Designing a minibinder against a Sel1 repeat protein

The starting design is a 79-residue helical minibinder that lays its second helix across a Sel1 repeat family protein from Paraburkholderia.

Target: MRRSETRGLNASVRTKRDPTAALALYDRSIRHGHRHVALLRYMDARDLAAPLTQAHHEYAEKIASSLSATDIERILGQAVDRSRQRQRAASNIHADEAA

Starting design: DKEFEKRFEEAEKRLKKRFKELGVKDKEIQRKFMAYFRIFGFGALNQSSDIEVFDKTIEKIFERIEYLIKKYKKKEKKK

Structure prediction before any mutation:
């Protein structure tokens, strides 16, 4: 996957709350063995109700079981922050439209 | 929405009580399993449209955590 495609997917998740983009990013992280990023992207995909398979859930459980409490808490904090940012972006769009 | 959040908070309290019941005294292990619960519960909180499905998902997460705790305690005894 090209870097420009990755940037496009990240933007779609952030601004469009795109579950398909979130799933594509998670799948990429699994393929590349990027454990911490994979777990974070899993949480984004869950937050956006992406169509995750049982294999997707099992991989996330495996990664979470292998990480320290500090790493898990950091990833959880990042996922919560990203969810809040997506919600704020949606609220700003509505506020702009109302104006 | 608030009902799910309330049930999630109650589940966190139940897990804390369960550490006590299972003799998990190590604060770092408690911290790890609370964080584990929150990782997977966050998705359940955001995705569930049915209170019964939410409750079943939380119980499955608890079952997984209790399995992992038993595995941890077995490893501890072999030290």
């Amino acid at each position: 996957m090209r870097r420009s495609e990755t940037r496009g997917l990240n933007a779609s998740v952030r601004t469009k709350r795109d579950p398909t983009a979130a799933l594509a990013l998670y799948d990429r992280s699994i393929r590349h063995g990027h454990r911490h990023v994979a777990l974070l992207r899993y949480m984004d995909a869950r937050d956006l109700a992406a169509p995750l398979t049982q294999a997707h859930h099992e991989y996330a459980e495996k990664i979470a079981s292998s990480l320290s409490a500090t790493d898990i808490e950091r990833i959880l904090g990042q996922a919560v922050d990203r969810s809040r940012q997506r919600q704020r972006a949606a609220s700003n769009i509505h506020a702009d439209e109302a104006a | 929405d608030k009902e799910f959040e309330k049930r999630f908070e109650e589940a966190e309290k139940r897990l804390k009580k369960r550490f006590k019941e299972l003799g998990v005294k190590d604060k770092e292990i408690q911290r790890k399993f609370m964080a584990y619960f929150r990782i997977f519960g966050f998705g359940a909180l955001n995705q569930s449209s049915d209170i019964e499905v939410f409750d079943k998902t939380i119980e499955k997460i608890f079952e997984r955590i209790e399995y992992l705790i038993k595995k941890y305690k077995k490893k501890e005894k072999k030290k």

At one end of the interface, binder R31 forms a salt bridge with target E73, and binder K32 hydrogen-bonds to the backbone of target S65 and L67. In the middle, binder A35, Y36, I39, F40 and F42 cover a mostly nonpolar surface. At the other end, binder N46 and Q47 hydrogen-bond to target D47 and R46, respectively.

Every structure and outcome described here is a computational prediction, not a measurement. Each variant is built on and compared with the template, the best design so far, and all mutations are in the binder.

1. What does Q47Y do at the polar end of the interface? It is predicted to diminish binding. The tyrosine rests against target R46 and A49 but gives up the glutamine's hydrogen bond to R46. That loss may matter more than the new contacts, which include a bond from the backbone of binder F40 to the same arginine.

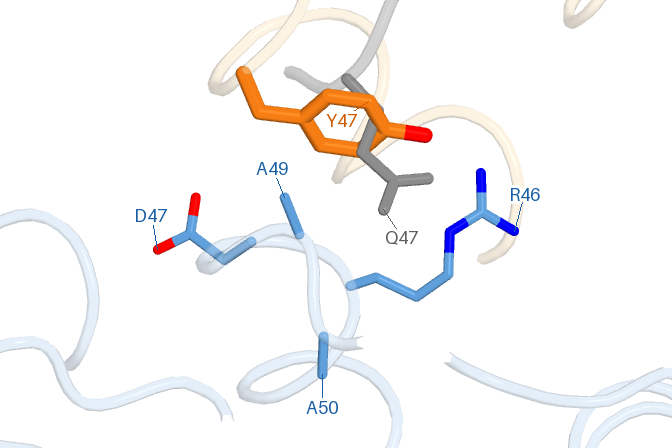
Q47Y near target R46, D47, A49 and A50, with the old side chain in gray, the new one in orange and target residues in blue, as in all the close-ups. The close-ups each come from a single predicted structure, whose polar contacts are dashed; a bond that most other predictions lack is treated as absent in the text.

2. And N46K, one position earlier? It comes out far ahead in the prediction and becomes the template. Asparagine only hydrogen-bonded to target D47, whereas the longer, positive lysine lies against it, forms a salt bridge and reaches target S83 with a hydrogen bond. Complementary charge is a likely reason for the gain. The backbone of binder G43 also picks up a hydrogen bond to target R46.

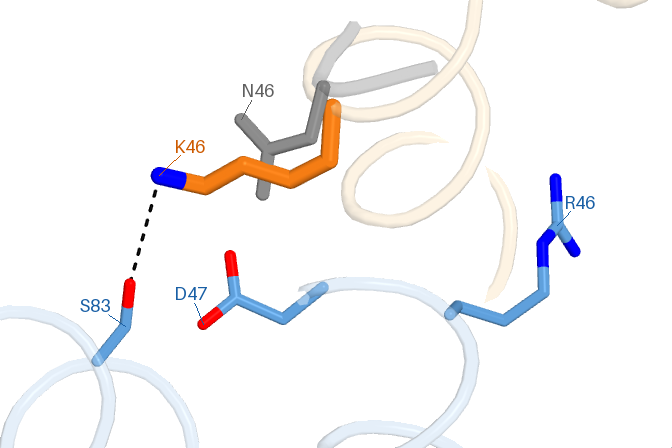
N46K with target R46, D47 and S83.

3. How does F40V fare in the middle of the interface? It is computed to be strongly unfavorable, and the binder can no longer be placed reliably. The phenylalanine ring touched target Y42, A60, E61 and A64, a span that a short, branched valine probably cannot cover.

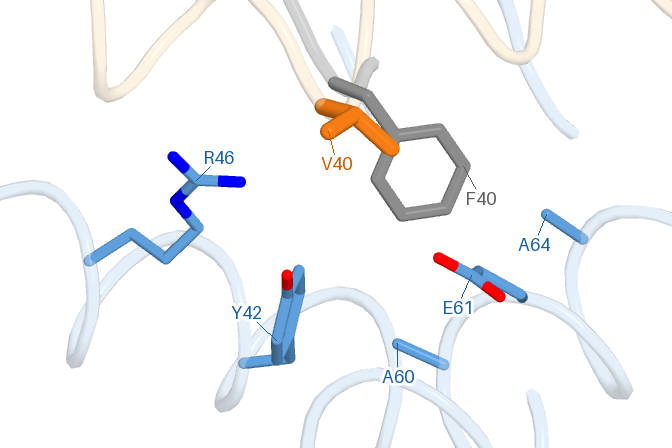
F40V with target Y42, R46, A60, E61 and A64.

4. What follows from K32Y? This variant falls far behind in the prediction, with no trustworthy binding position. Lysine's flexible chain brought its amino group to the backbone of target S65 and L67, and a rigid tyrosine is unlikely to reproduce those hydrogen bonds.

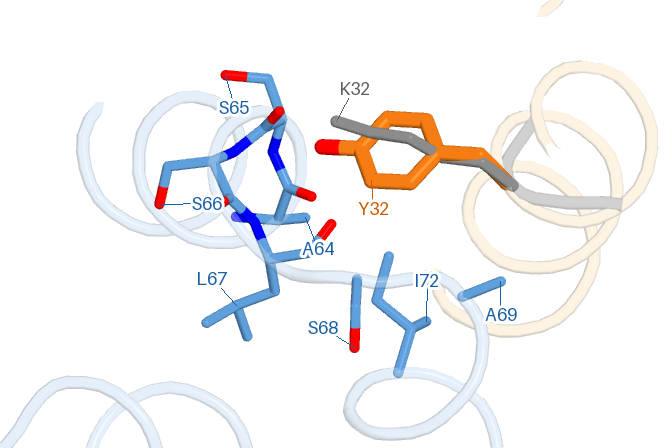
K32Y, laid onto the earlier design's pose, with target residues A64 through A69 and I72.

5. What about G43D, which puts an acid beside target R46? It is predicted to diminish binding sharply. The aspartate does form a salt bridge with the arginine, but the glycine's backbone hydrogen bond disappears, binder Q47 loses its hold on target R46, and binder K46 no longer lies against target D47. The new ion pair seems to displace a better arrangement.

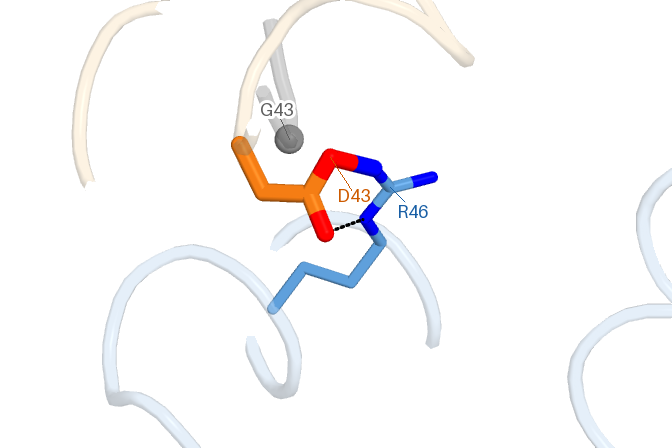
G43D with target R46.

6. How does the interface respond to I39Y+F42Y+G43Y? The combination is computed to be highly unfavorable and yields no dependable model of the complex. Binder I39 had nestled among target M43, I72 and L76, binder F42 lay beside it, and binder G43 bonded to target R46. Crowding by the added bulk is plausible, but no single tyrosine can be blamed.

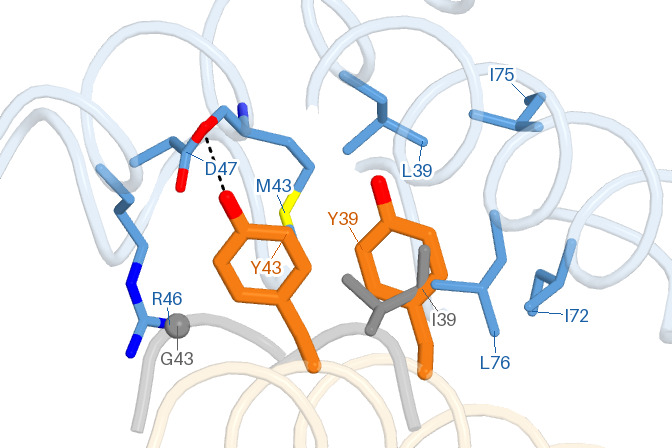
I39Y and G43Y with target L39, M43, R46, D47, I72, I75 and L76.

7. What happens with E28V+I39L+F42Y? The set is predicted to boost binding, and all three mutations join N46K in the template. Leucine keeps the isoleucine's partners and also reaches target L39. Tyrosine stays on target M43 and V80 while trading target D47 for L76, which binder R38 no longer touches. Binder position 28 makes no lasting contact either way. A closer nonpolar fit may explain the gain, though the credit belongs to the set.

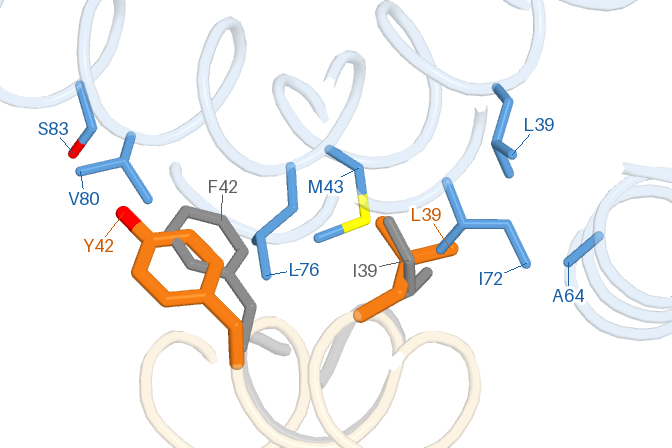
F42Y and I39L with target L39, M43, A64, I72, L76, V80 and S83.

8. Where does A35M+L39M+L68R land? Far behind the template in the prediction. Both methionines keep the earlier contacts, with binder M35 extending to target E73 and binder M39 to target I75. On the binder's third helix, arginine touches target S65 as leucine did. The contacts do not explain the drop, and they show that touching more of the target need not help.

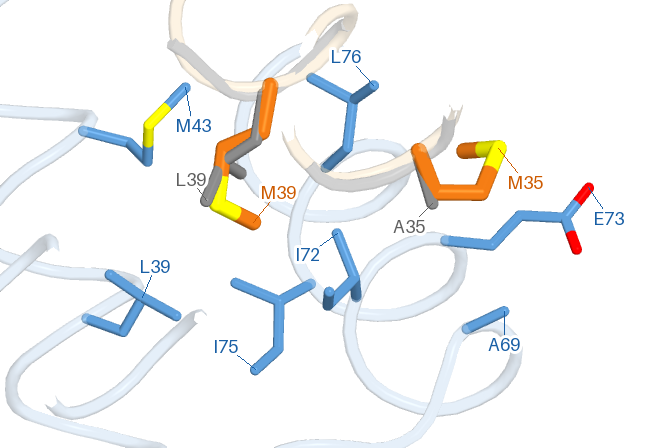
L39M and A35M with target L39, M43, A69, I72, E73, I75 and L76.

9. What is the effect of a larger ring, Y36W? It is computed to be unfavorable. Tyrosine lay against target A64 and S65, while tryptophan covers target E61 and A64 and hydrogen-bonds to S65. Binder L68 loses touch with that serine, so the bigger ring may disturb the neighboring packing.

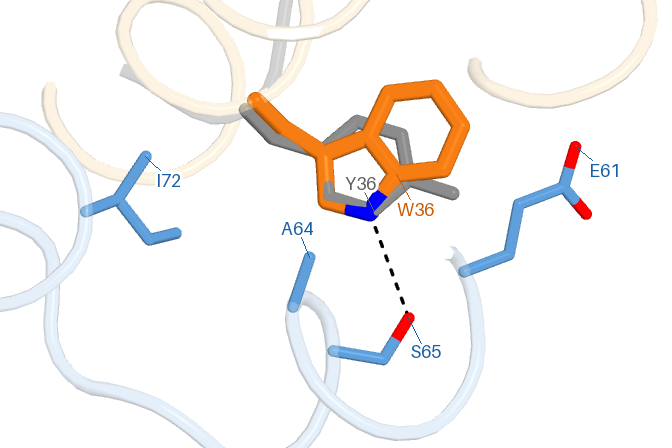
Y36W with target E61, A64, S65 and I72.

10. Does R64K on the third helix matter? Predicted binding is essentially unchanged, and the template keeps its arginine. That residue only grazed target S65, and the lysine only grazes target E61, as one might expect of two long, positive side chains at the rim.

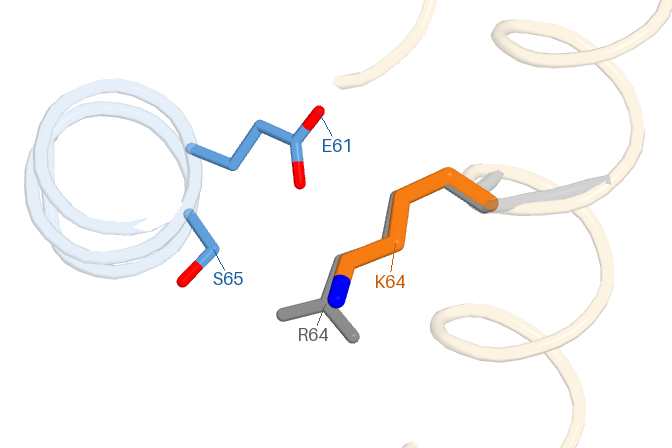
R64K with target E61 and S65.

11. How does Y36F+F40L+G43A compare? It is predicted to diminish binding greatly. Binder F36 shifts from target S65 toward E61, and binder A43 touches target M43 and R46 but lacks the glycine's backbone hydrogen bond. Binder L40 holds none of the phenylalanine's contacts. That echoes F40V, although the other mutations may contribute.

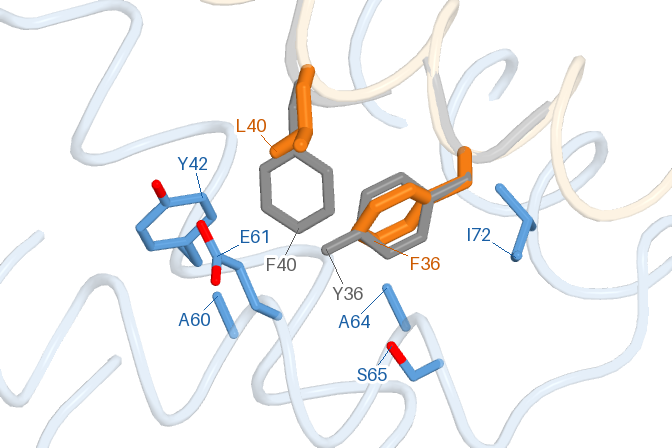
Y36F and F40L with target Y42, A60, E61, A64, S65 and I72.

12. What does the charge reversal K74E bring? It comes out about level in the prediction and is not carried forward. Neither side chain at this third-helix position stays in contact with the target, which probably explains the indifference.

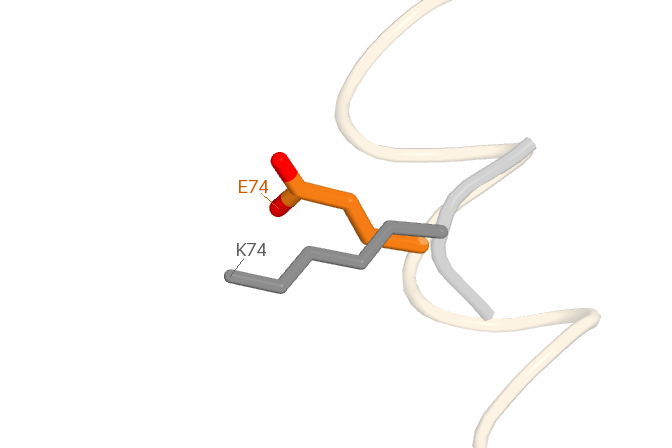
K74E, with no target residue near enough to draw.

13. What comes of K32F+L39A+F40T? The variant is computed to be very unfavorable, and its placement on the target is uncertain. Phenylalanine cannot donate the lysine's hydrogen bonds, while alanine and threonine offer much less nonpolar surface than the residues they replace. Any of these could be responsible.

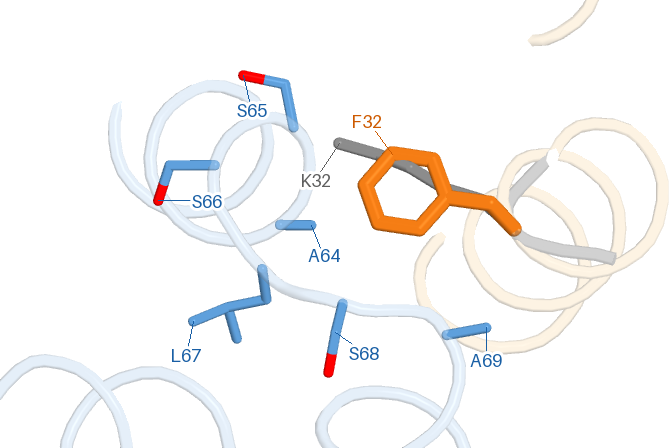
K32F, laid onto the earlier design's pose, with target residues A64 through A69.

14. And K32E on its own? It comes out far behind in the prediction, with the binder sitting differently. The glutamate ends up against target D47, A79 and V80, close to the like charge of D47 and away from the lysine's old partners. A carboxylate cannot donate hydrogen bonds to backbone carbonyls, so, as with tyrosine, the design probably loses an anchor.

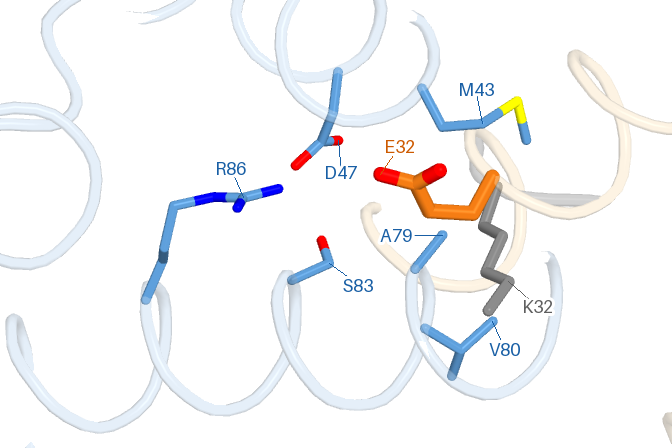
K32E, with the old binder laid onto the new pose, near target M43, D47, A79, V80, S83 and R86.

15. What does L39I+Y42F+E63D do, restoring two starting residues? It is predicted to diminish binding substantially. Isoleucine no longer reaches target L39, and phenylalanine moves from target L76 back to D47. Binder position 63 has no stable target contact before or after. This supports the value of binder L39 and Y42 together, without separating them or excluding an effect of E63D.

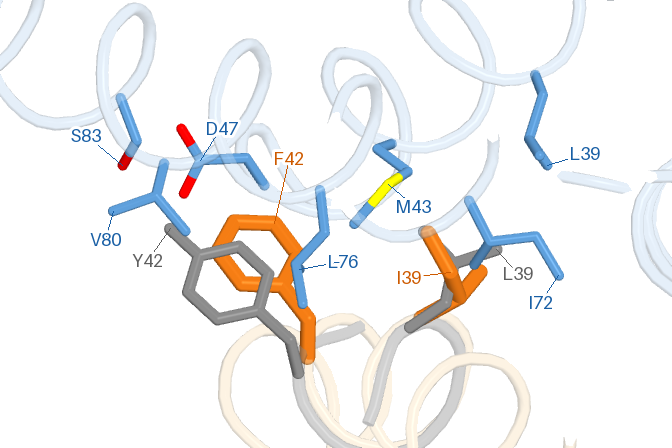
L39I and Y42F with target L39, M43, D47, I72, L76, V80 and S83.

16. How about the polar set Y36N+K46H+Q47D? It comes out behind in the prediction. Asparagine only brushes the surface that tyrosine covered. Histidine still touches target D47 and hydrogen-bonds to it. Aspartate forms a salt bridge with target R46 but gives up the glutamine's contacts with target A49 and A50. Binder K32 and G43 also lose hydrogen bonds to target L67 and R46, respectively, so the cost may be spread out.

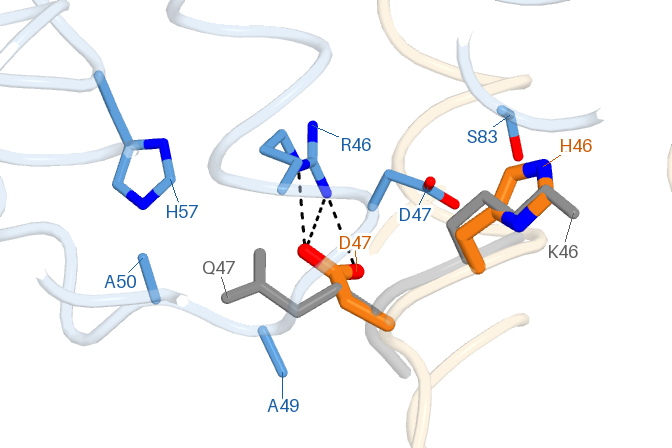
K46H and Q47D with target R46, D47, A49, A50, H57 and S83.

17. What happens with A35L? It is computed to be strongly unfavorable, leaving no reliable bound arrangement. Alanine sat against target A69 and I72, where there may be too little room for leucine. The earlier variant containing A35M is consistent with that reading.

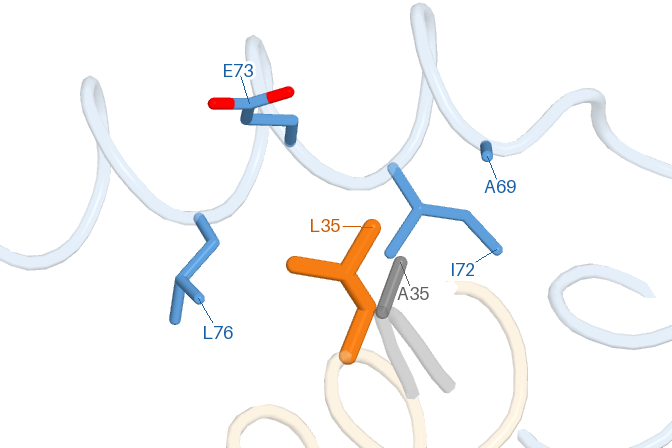
A35L with target A69, I72, E73 and L76.

The best design overall is variant 7, which carries E28V+I39L+F42Y+N46K. It comes out far ahead of the start in the prediction, and its interface is modelled with confidence.

Final design: DKEFEKRFEEAEKRLKKRFKELGVKDKVIQRKFMAYFRLFGYGALKQSSDIEVFDKTIEKIFERIEYLIKKYKKKEKKK

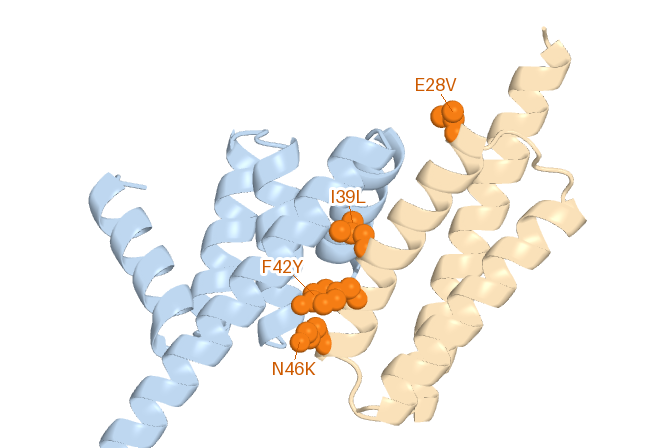
The whole final complex, with the target in pale blue, the binder in pale orange and the side chains that differ from the start as orange spheres.

For this target, the predictions favor one helix with a closely fitted nonpolar middle and polar anchors at both ends. In the middle, they favor phenylalanine at binder position 40, against target Y42, A60, E61 and A64, along with a small alanine at 35 and tyrosine at 36. Binder L39 and Y42 are favored as a pair over the patch formed by target L39, M43, I72, L76 and V80.

At one end, the predictions favor lysine at binder position 32 to bond with the target backbone, beside binder R31, which pairs with target E73 but was never varied. At the other, they favor glycine at 43 and glutamine at 47 around target R46, and lysine at 46 against target D47, although its salt bridge does not persist in the final model. They argue against shrinking binder F40, enlarging binder A35, replacing binder K32 with a ring or an acid, and trading the hydrogen bonds around target R46 for a lone salt bridge.